Designing a minibinder against an aldehyde-activating protein

The binder covers a patch of strands and loops on an aldehyde-activating protein from Pseudomonadota, where oily side chains lie among lysines and arginines. It is 93 residues long and meets this surface with both helices and loops.

Target sequence: MRPCSNRSFPPSMKEHPMSQHQGQCHCGAIRYLLKMKPMRVVNCHCNFCRSHTGAPFSTFAAVAQTRFEIEMGEEHLSRYKVGERGIKHFCSQCGTPLFNQNHKFPGLNMVYLGTLANAHNFTPAINVWCDSKLDWVDGVGTIESKGQGVERS

Starting binder: SADVEELLDAIESGEFQHSGGGPIPPPTPENKRYYKKFLKLSPEDQRKVARGAVEKLNKEPNQNKFSPQDIEENVDALLEILNSEAFKKYMAQ

This is the structural model for those sequences.
Amino acid sequence: MRPCSNRSFPPSMKEHPMSQHQGQCHCGAIRYLLKMKPMRVVNCHCNFCRSHTGAPFSTFAAVAQTRFEIEMGEEHLSRYKVGERGIKHFCSQCGTPLFNQNHKFPGLNMVYLGTLANAHNFTPAINVWCDSKLDWVDGVGTIESKGQGVERS
Amino acid sequence: SADVEELLDAIESGEFQHSGGGPIPPPTPENKRYYKKFLKLSPEDQRKVARGAVEKLNKEPNQNKFSPQDIEENVDALLEILNSEAFKKYMAQ
């Protein structure tokens, strides 16, 4: 095996029609399918989204729960109940956050965009909780950029 | 201005609750009234309301554009949410 594979997802991902979108946790133990194009894609800058993942904000694809299917590894799906607000779902094996359910919006799954195989096909439409947004996020595109890591070859 | 519009506003905003897990606000009396009217519509008229909502969303700035198939799938999904027991329970509180 060559050591420098650049694959975004393991090669064992199941083939699906173009109208369906696959996703998985980092280790591949949990695999899911979206049976619809997301209703909306959202950046959330709230304090909980930041603290829960350690990322500066979270990007979600909003989909109906009836159009979200765990194809594999449901036994590895762990839940973290956040008071009466909702439930965070993540992989027990690798810790990848996969989707959240908010009780204010019954019937929706808020899916972490970065876990979708075709994440690059979707653009956030709105930023919410900008009162909590880290100031430097607006300038992210102006920071010195490298095409890959800081390696010299 | 129906209860459907509040769901659309939620989808458009993508709002999550405040940090700290505070209680979920109940639906407004106006939204309860509109939702009761929605539930009394025929399935055909319910679909017209849902289609109008999805098409309005599809016209919003920065929306990932829906194909005609995406519109129909999103209309179906929205109707499944609006007619679900979970949504009825939320709107009844």
């Amino acid at each position: 095996m060559r050591p420098c594979s650049n694959r975004s997802f393991p090669p064992s991902m199941k083939e699906h029609p173009m109208s369906q979108h696959q996703g998985q946790c980092h280790c591949g133990a949990i695999r899911y399918l979206l049976k619809m194009k997301p209703m909306r894609v959202v950046n959330c800058h709230c304090n909980f989204c930041r603290s829960h993942t350690g990322a500066p904000f979270s990007t979600f694809a909003a989909v109906a729960q009836t159009r979200f299917e765990i194809e594999m590894g449901e036994e590895h799906l762990s839940r973290y109940k956040v008071g009466e607000r909702g439930i965070k779902h993540f992989c027990s094996q690798c810790g990848t956050p996969l989707f959240n359910q908010n009780h204010k919006f019954p019937g929706l799954n808020m899916v972490y965009l970065g876990t979708l195989a075709n994440a690059h096909n979707f653009t956030p439409a709105i930023n919410v909780w900008c009162d909590s947004k880290l100031d430097w996020v607006d300038g992210v595109g102006t920071i010195e950029s490298k095409g890959q890591g800081v390696e010299r070859s | 201005s129906a209860d459907v519009e509040e769901l659309l506003d939620a989808i458009e905003s993508g709002e999550f609750q405040h940090s700290g897990g505070g209680p979920i606000p109940p639906p407004t009396p106006e939204n309860k009234r509109y939702y009761k009217k929605f539930l009394k519509l025929s399935p055909e008229d319910q679909r017209k309301v849902a289609r109008g909502a999805v098409e309005k969303l599809n016209k919003e700035p920065n929306q990932n554009k829906f194909s005609p198939q995406d519109i129909e799938e999103n209309v179906d999904a929205l109707l499944e949410i609006l007619n679900s027991e979970a949504f009825k329970k939320y709107m009844a509180q």

All structures here are computed, and each binding change reflects a model's judgement of the interface rather than a measurement. Each round alters the baseline, the best design so far. Replaced residues are the binder's, and the residues they touch are the target's.

1. Problem: How do N62K and E73R alter recognition of the target? Loop residue Asn62 rests on Ala125, while Glu73 in helix 4 grazes Ser19, Lys35, Met36 and Arg67. Solution: Predicted recognition worsens, so the baseline stays. Lys62 keeps Ala125 and Arg73 meets Ser19. Added positive charge may suit this basic surface poorly.

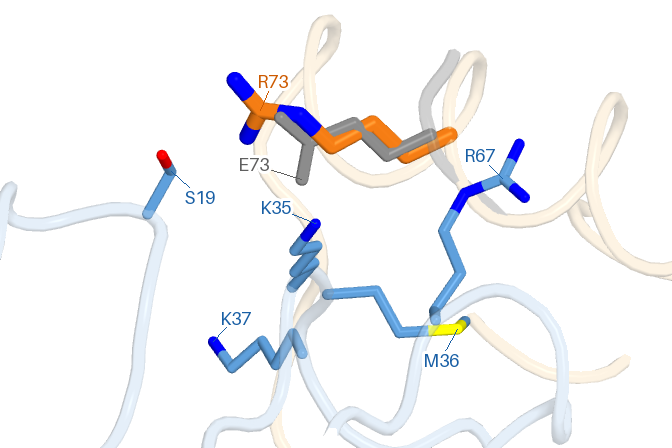
E73R near the target's Ser19, Lys35 and Arg67, with the old side chain gray, the new one orange and target residues blue. These views use one predicted model apiece and draw its polar contacts as dashes; the discussion ignores those that don't recur across predictions.

2. Problem: Does E15D weaken or strengthen the binder's grip? Glu15, in a loop, only brushes Phe105, Val128 and Trp129. Solution: Neither: the predicted grip is essentially unchanged, and Glu15 stays. Asp15 lies against Phe105, but shortening a peripheral acid seems to matter little.

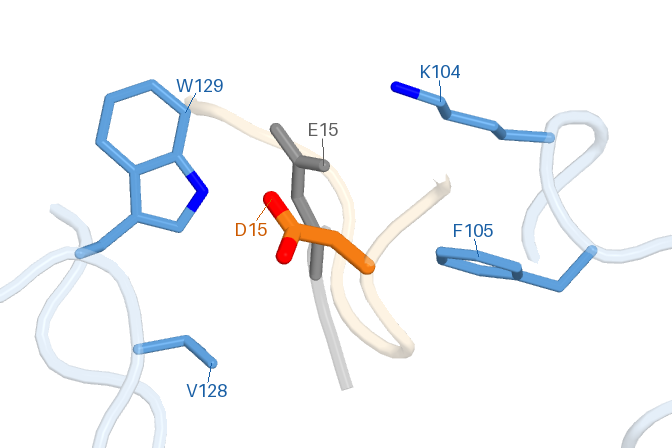
E15D with the target's Phe105, Val128 and Trp129.

3. Problem: Would G21Y and Y90F be a step backward? Loop residue Gly21 hardly reaches Arg85, and Tyr90 in helix 5 sits on Pro106. Solution: No, the model predicts a step forward, and both enter the baseline. The pose shifts, Tyr21 covers Val42, Phe105 and Met110, and Phe90 adds Lys104 to its Pro106 contact. A ring on that oily patch plausibly helps, though neither replacement is tested alone.

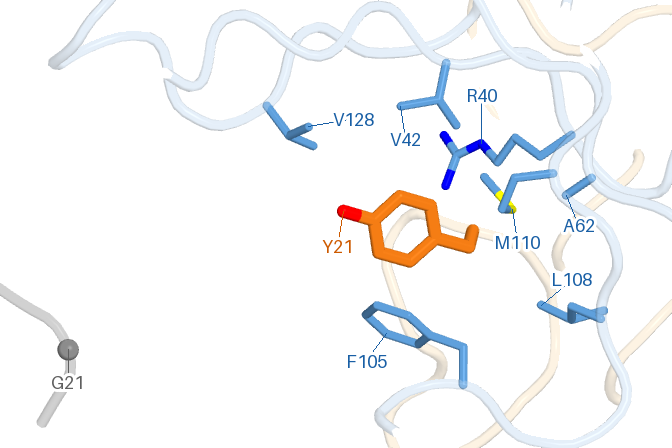
G21Y with the target's Val42, Phe105 and Met110, the old binder laid onto the new pose.

4. Problem: Should we worry about what H18D and P61I do to binding? In the loops, His18 skims Arg40 and Pro61 skims Ala125. Solution: Yes, binding is predicted to worsen sharply, and both are dropped. Asp18 finds no steady partner, and Ile61 leans on Arg40. In the shifted pose, the binder's Glu60 loses its salt bridge to Arg40, and its Gln63 loses a hydrogen bond to the Met39 backbone. Removing proline may unsettle this loop.

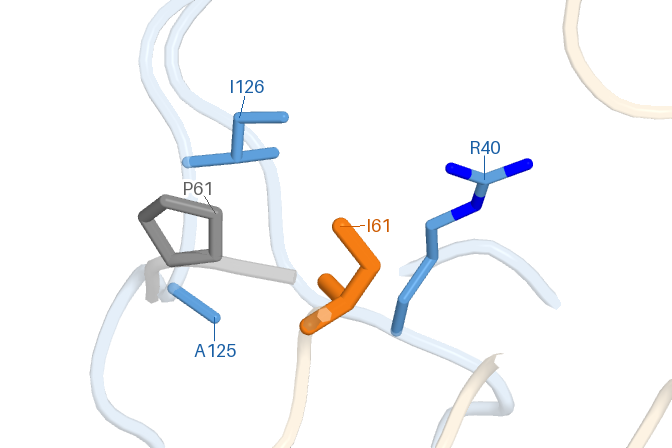
P61I with the target's Arg40 and Ala125, the old binder laid onto the new pose.

5. Problem: Is the binder improved by L57F and F90T? Leu57 in helix 3 lies against Arg40, and Phe90 against Lys104 and Pro106. Solution: It appears not; predicted binding worsens and the baseline holds. Phe57 still meets Arg40, but Thr90 reaches only Pro106, perhaps because it is too small to span both partners.

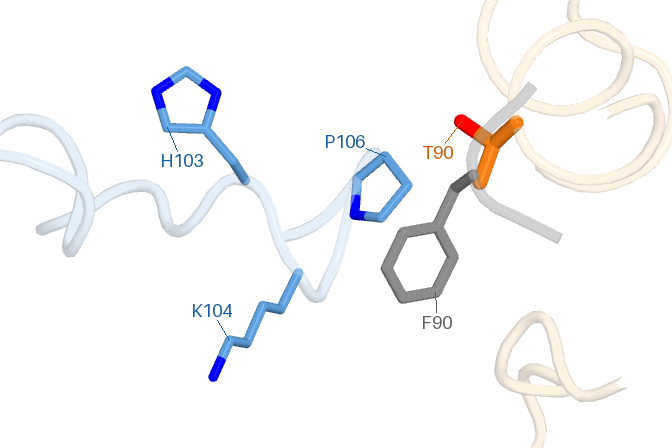
F90T with the target's Lys104 and Pro106.

6. Problem: How would E60D and N62K change the interaction? Loop residue Glu60 forms a salt bridge with Arg40, and Asn62 touches Ala125. Solution: They are expected to weaken it, so neither is kept. Both new side chains make only glancing contact, and the pose shifts, taking the binder's Tyr21 off its patch. Lys62 has now appeared in two weaker pairs, which casts suspicion on it without isolating it.

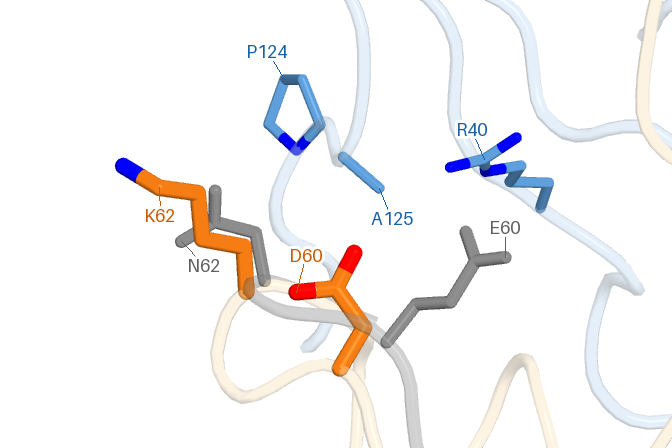
N62K and E60D with the target's Arg40, Pro124 and Ala125.

7. Problem: How do E60D and N64Y affect recognition? Glu60 pairs with Arg40, while loop residue Asn64 touches Phe122 and hydrogen-bonds to the Thr123 backbone. Solution: Modelled recognition is far worse, and the baseline stands. Asp60 keeps the salt bridge this time, so aspartate can reach. Tyr64 trades the Thr123 bond for one to the Pro38 backbone. Its bulk may drive the accompanying shift, which again displaces the binder's Tyr21.

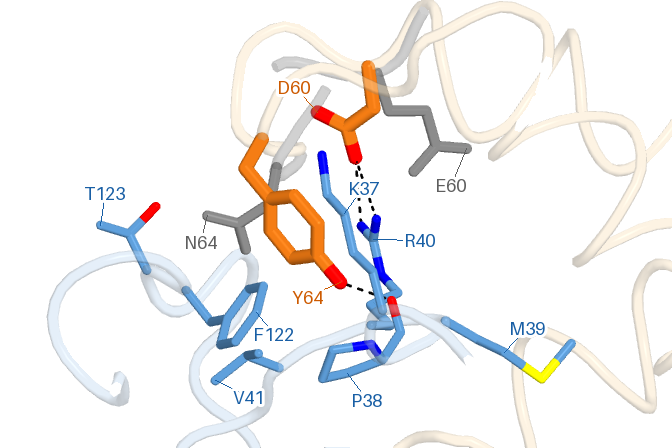
N64Y and E60D with the target's Pro38, Arg40, Phe122 and Thr123.

8. Problem: Do Q63Y and D76W loosen or tighten the grip? Loop residue Gln63 hydrogen-bonds to the Met39 backbone, and Asp76 in helix 4 grazes Arg67. Solution: They loosen the predicted grip greatly and are discarded. Yet Tyr63 bonds to the backbones of Met39 and Arg40 and touches Ala125, while Trp76 still grazes Arg67. The contacts do not explain the loss.

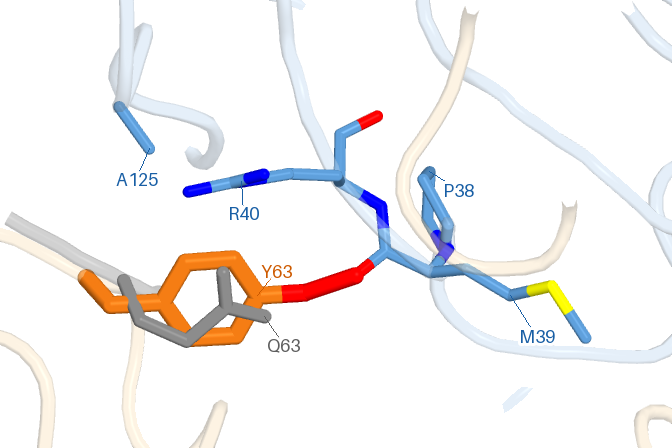
Q63Y with the target's Met39, Arg40 and Ala125.

9. Problem: Would N62Y set the binder back? Asn62 rests on Ala125. Solution: Yes, predicted binding falls steeply, so Asn62 stays. Tyr62 turns to Arg40, the pose shifts, and the binder's Glu60 and Gln63 lose their links to Arg40 and Met39, respectively. Together with the lysine results, this suggests that the position prefers a compact side chain.

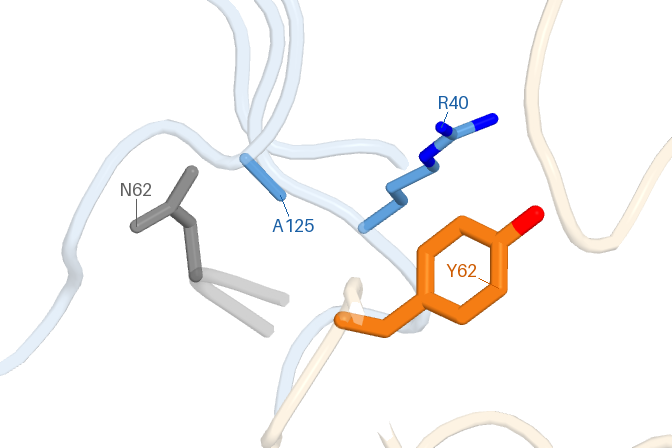
N62Y with the target's Arg40 and Ala125, the old binder laid onto the new pose.

10. Problem: Is L78M cause for concern? Leu78 in helix 4 only just reaches Met39. Solution: Yes, binding is predicted to worsen, and leucine remains. Met78 makes the same faint contact, so the interface offers no explanation.

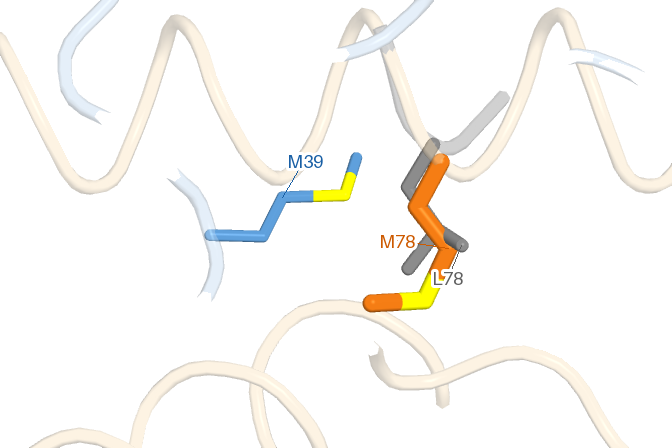
L78M with the target's Met39.

11. Problem: Do P61G and F90H improve the binder? Pro61 brushes Ala125, and Phe90 covers Lys104 and Pro106. Solution: Apparently not; computed binding worsens and both are left behind. Gly61 still brushes Ala125, and His90 keeps both partners while adding a hydrogen bond to the Lys104 backbone. However, the pose shifts and the binder's Tyr21 leaves its patch, possibly because glycine slackens the loop at 61.

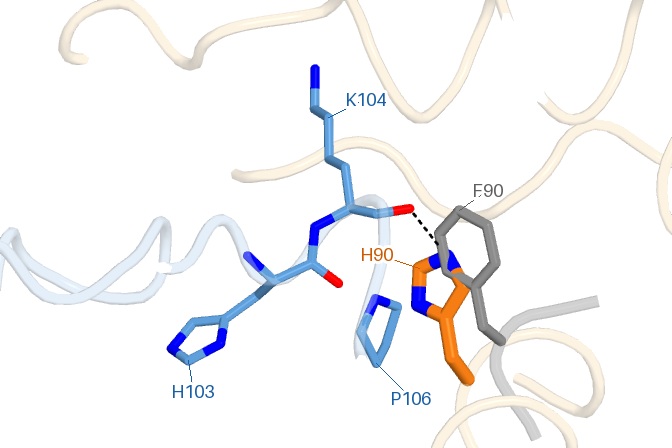
F90H with the target's Lys104 and Pro106.

12. Problem: What would Q63I and D70Y do to the interaction? Gln63 bonds to the Met39 backbone, and Asp70 in helix 4 lies against Lys37. Solution: They would weaken it greatly in the model, so the baseline is unchanged. Ile63 moves to Thr123, Tyr70 moves to Ser19, and the binder's Asn74 loses its bond to the Lys37 backbone. Giving up hydrogen bonds and an acid beside lysine probably costs more than the new packing returns.

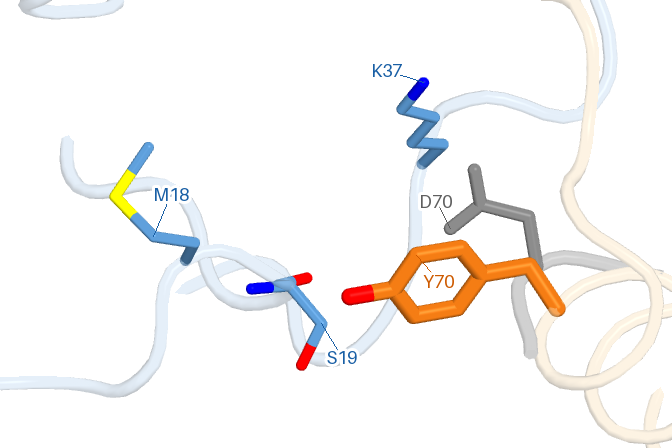
D70Y with the target's Ser19 and Lys37.

13. Problem: How does A77Y alter recognition? Ala77 in helix 4 sits against Met36. Solution: Predicted recognition becomes much worse, and alanine stays. Tyr77 reaches Met39, Ala64 and Leu108, but the pose shifts and the binder's Tyr21 loses its patch. The ring likely acts as a wedge where the helix needs to lie close.

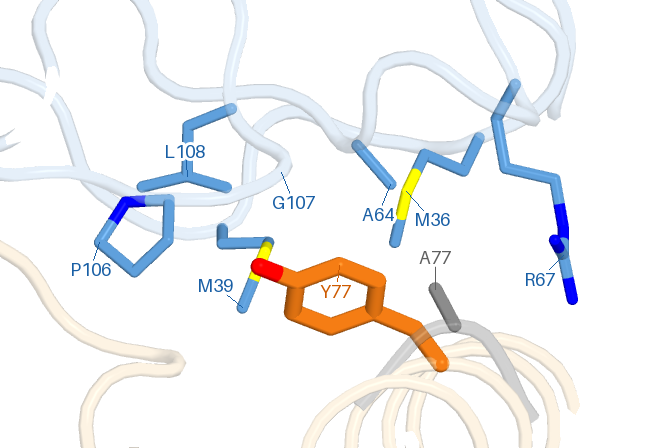
A77Y with the target's Met36, Met39, Ala64 and Leu108.

14. Problem: Does G20P weaken or strengthen the grip? Loop residue Gly20 lightly touches Arg40, Val42 and Ile126. Solution: It strengthens the predicted grip and joins the baseline. Pro20 nestles against Ile126 and Val128, and its backbone hydrogen-bonds to Arg40. Proline probably supplies oily surface while steadying the loop beside the binder's Tyr21.

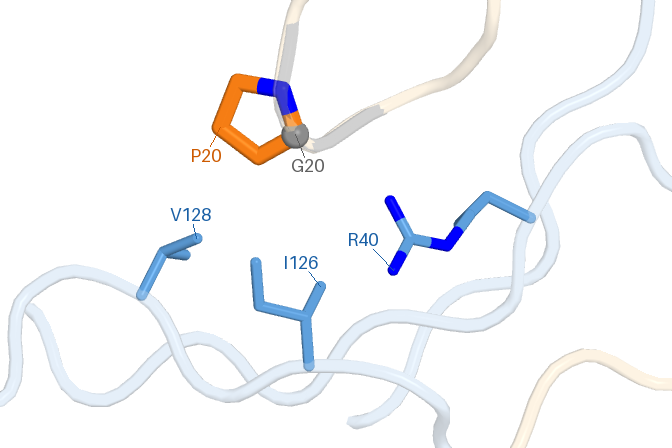
G20P with the target's Arg40, Ile126 and Val128.

15. Problem: Would Q63N and F66L be a step backward? Gln63 now bonds to both Arg40 and the Met39 backbone, and loop residue Phe66 touches Lys37 and Met39. Solution: No, the prediction is more like standing still, and the baseline is retained. Both lose Met39, but Asn63 keeps Arg40 and Leu66 keeps Lys37. Preserving each side chain's character may be enough here.

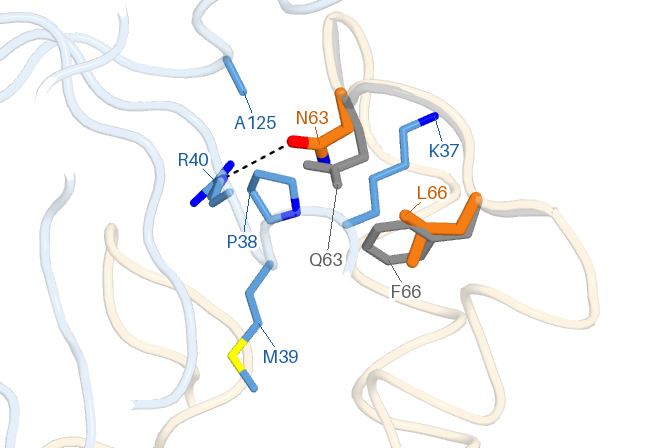
Q63N and F66L with the target's Lys37, Met39 and Arg40.

16. Problem: Should Q69L and D70W worry us? In helix 4, Gln69 grazes Ser19 and Asp70 meets Lys37. Solution: Yes, binding is predicted to worsen, so neither is adopted. Leu69 has no steady partner, Trp70 spreads over Met18, Ser19 and Lys37, and the binder's Glu60 loses its salt bridge. As in round 12, removing the acid beside Lys37 may contribute.

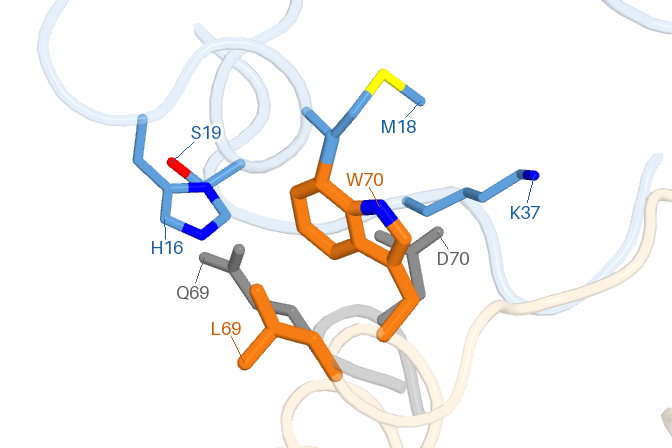
D70W and Q69L with the target's Met18, Ser19 and Lys37.

The best design comes from round 14 and carries G20P, G21Y and Y90F. It is predicted to bind far better than the starting design, with a confidently modelled interface.

Final binder: SADVEELLDAIESGEFQHSPYGPIPPPTPENKRYYKKFLKLSPEDQRKVARGAVEKLNKEPNQNKFSPQDIEENVDALLEILNSEAFKKFMAQ

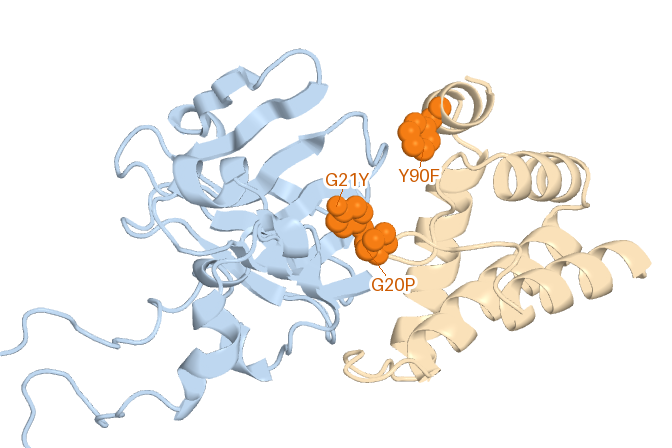
The final complex, with the target pale blue, the binder pale orange and side chains that differ from the start as orange spheres.

So what does this target want? The predictions favor a binder with proline at 20 against the target's Ile126 and Val128, and an aromatic ring at 21 over its Val42, Phe105 and Met110. At the binder's far end, they favor phenylalanines at 87 and 90 against the target's Pro106.

Between these, the predictions favor keeping the binder's polar contacts: Glu60 and an amide at 63 for the target's Arg40, Asn64 and Asn74 for its backbone, and acids at 70 and 80 beside its Lys37 and Arg67. The binder's Pro61, compact Asn62, small Ala77 and Leu78 are best left alone.

Avoid tyrosine at binder positions 62 and 77. Be wary of rings at 63, 64 and 70 and of added positive charge, though that evidence comes from paired replacements. Extra local contacts are a poor bargain in these predictions whenever they come with the binder's Tyr21 leaving its patch.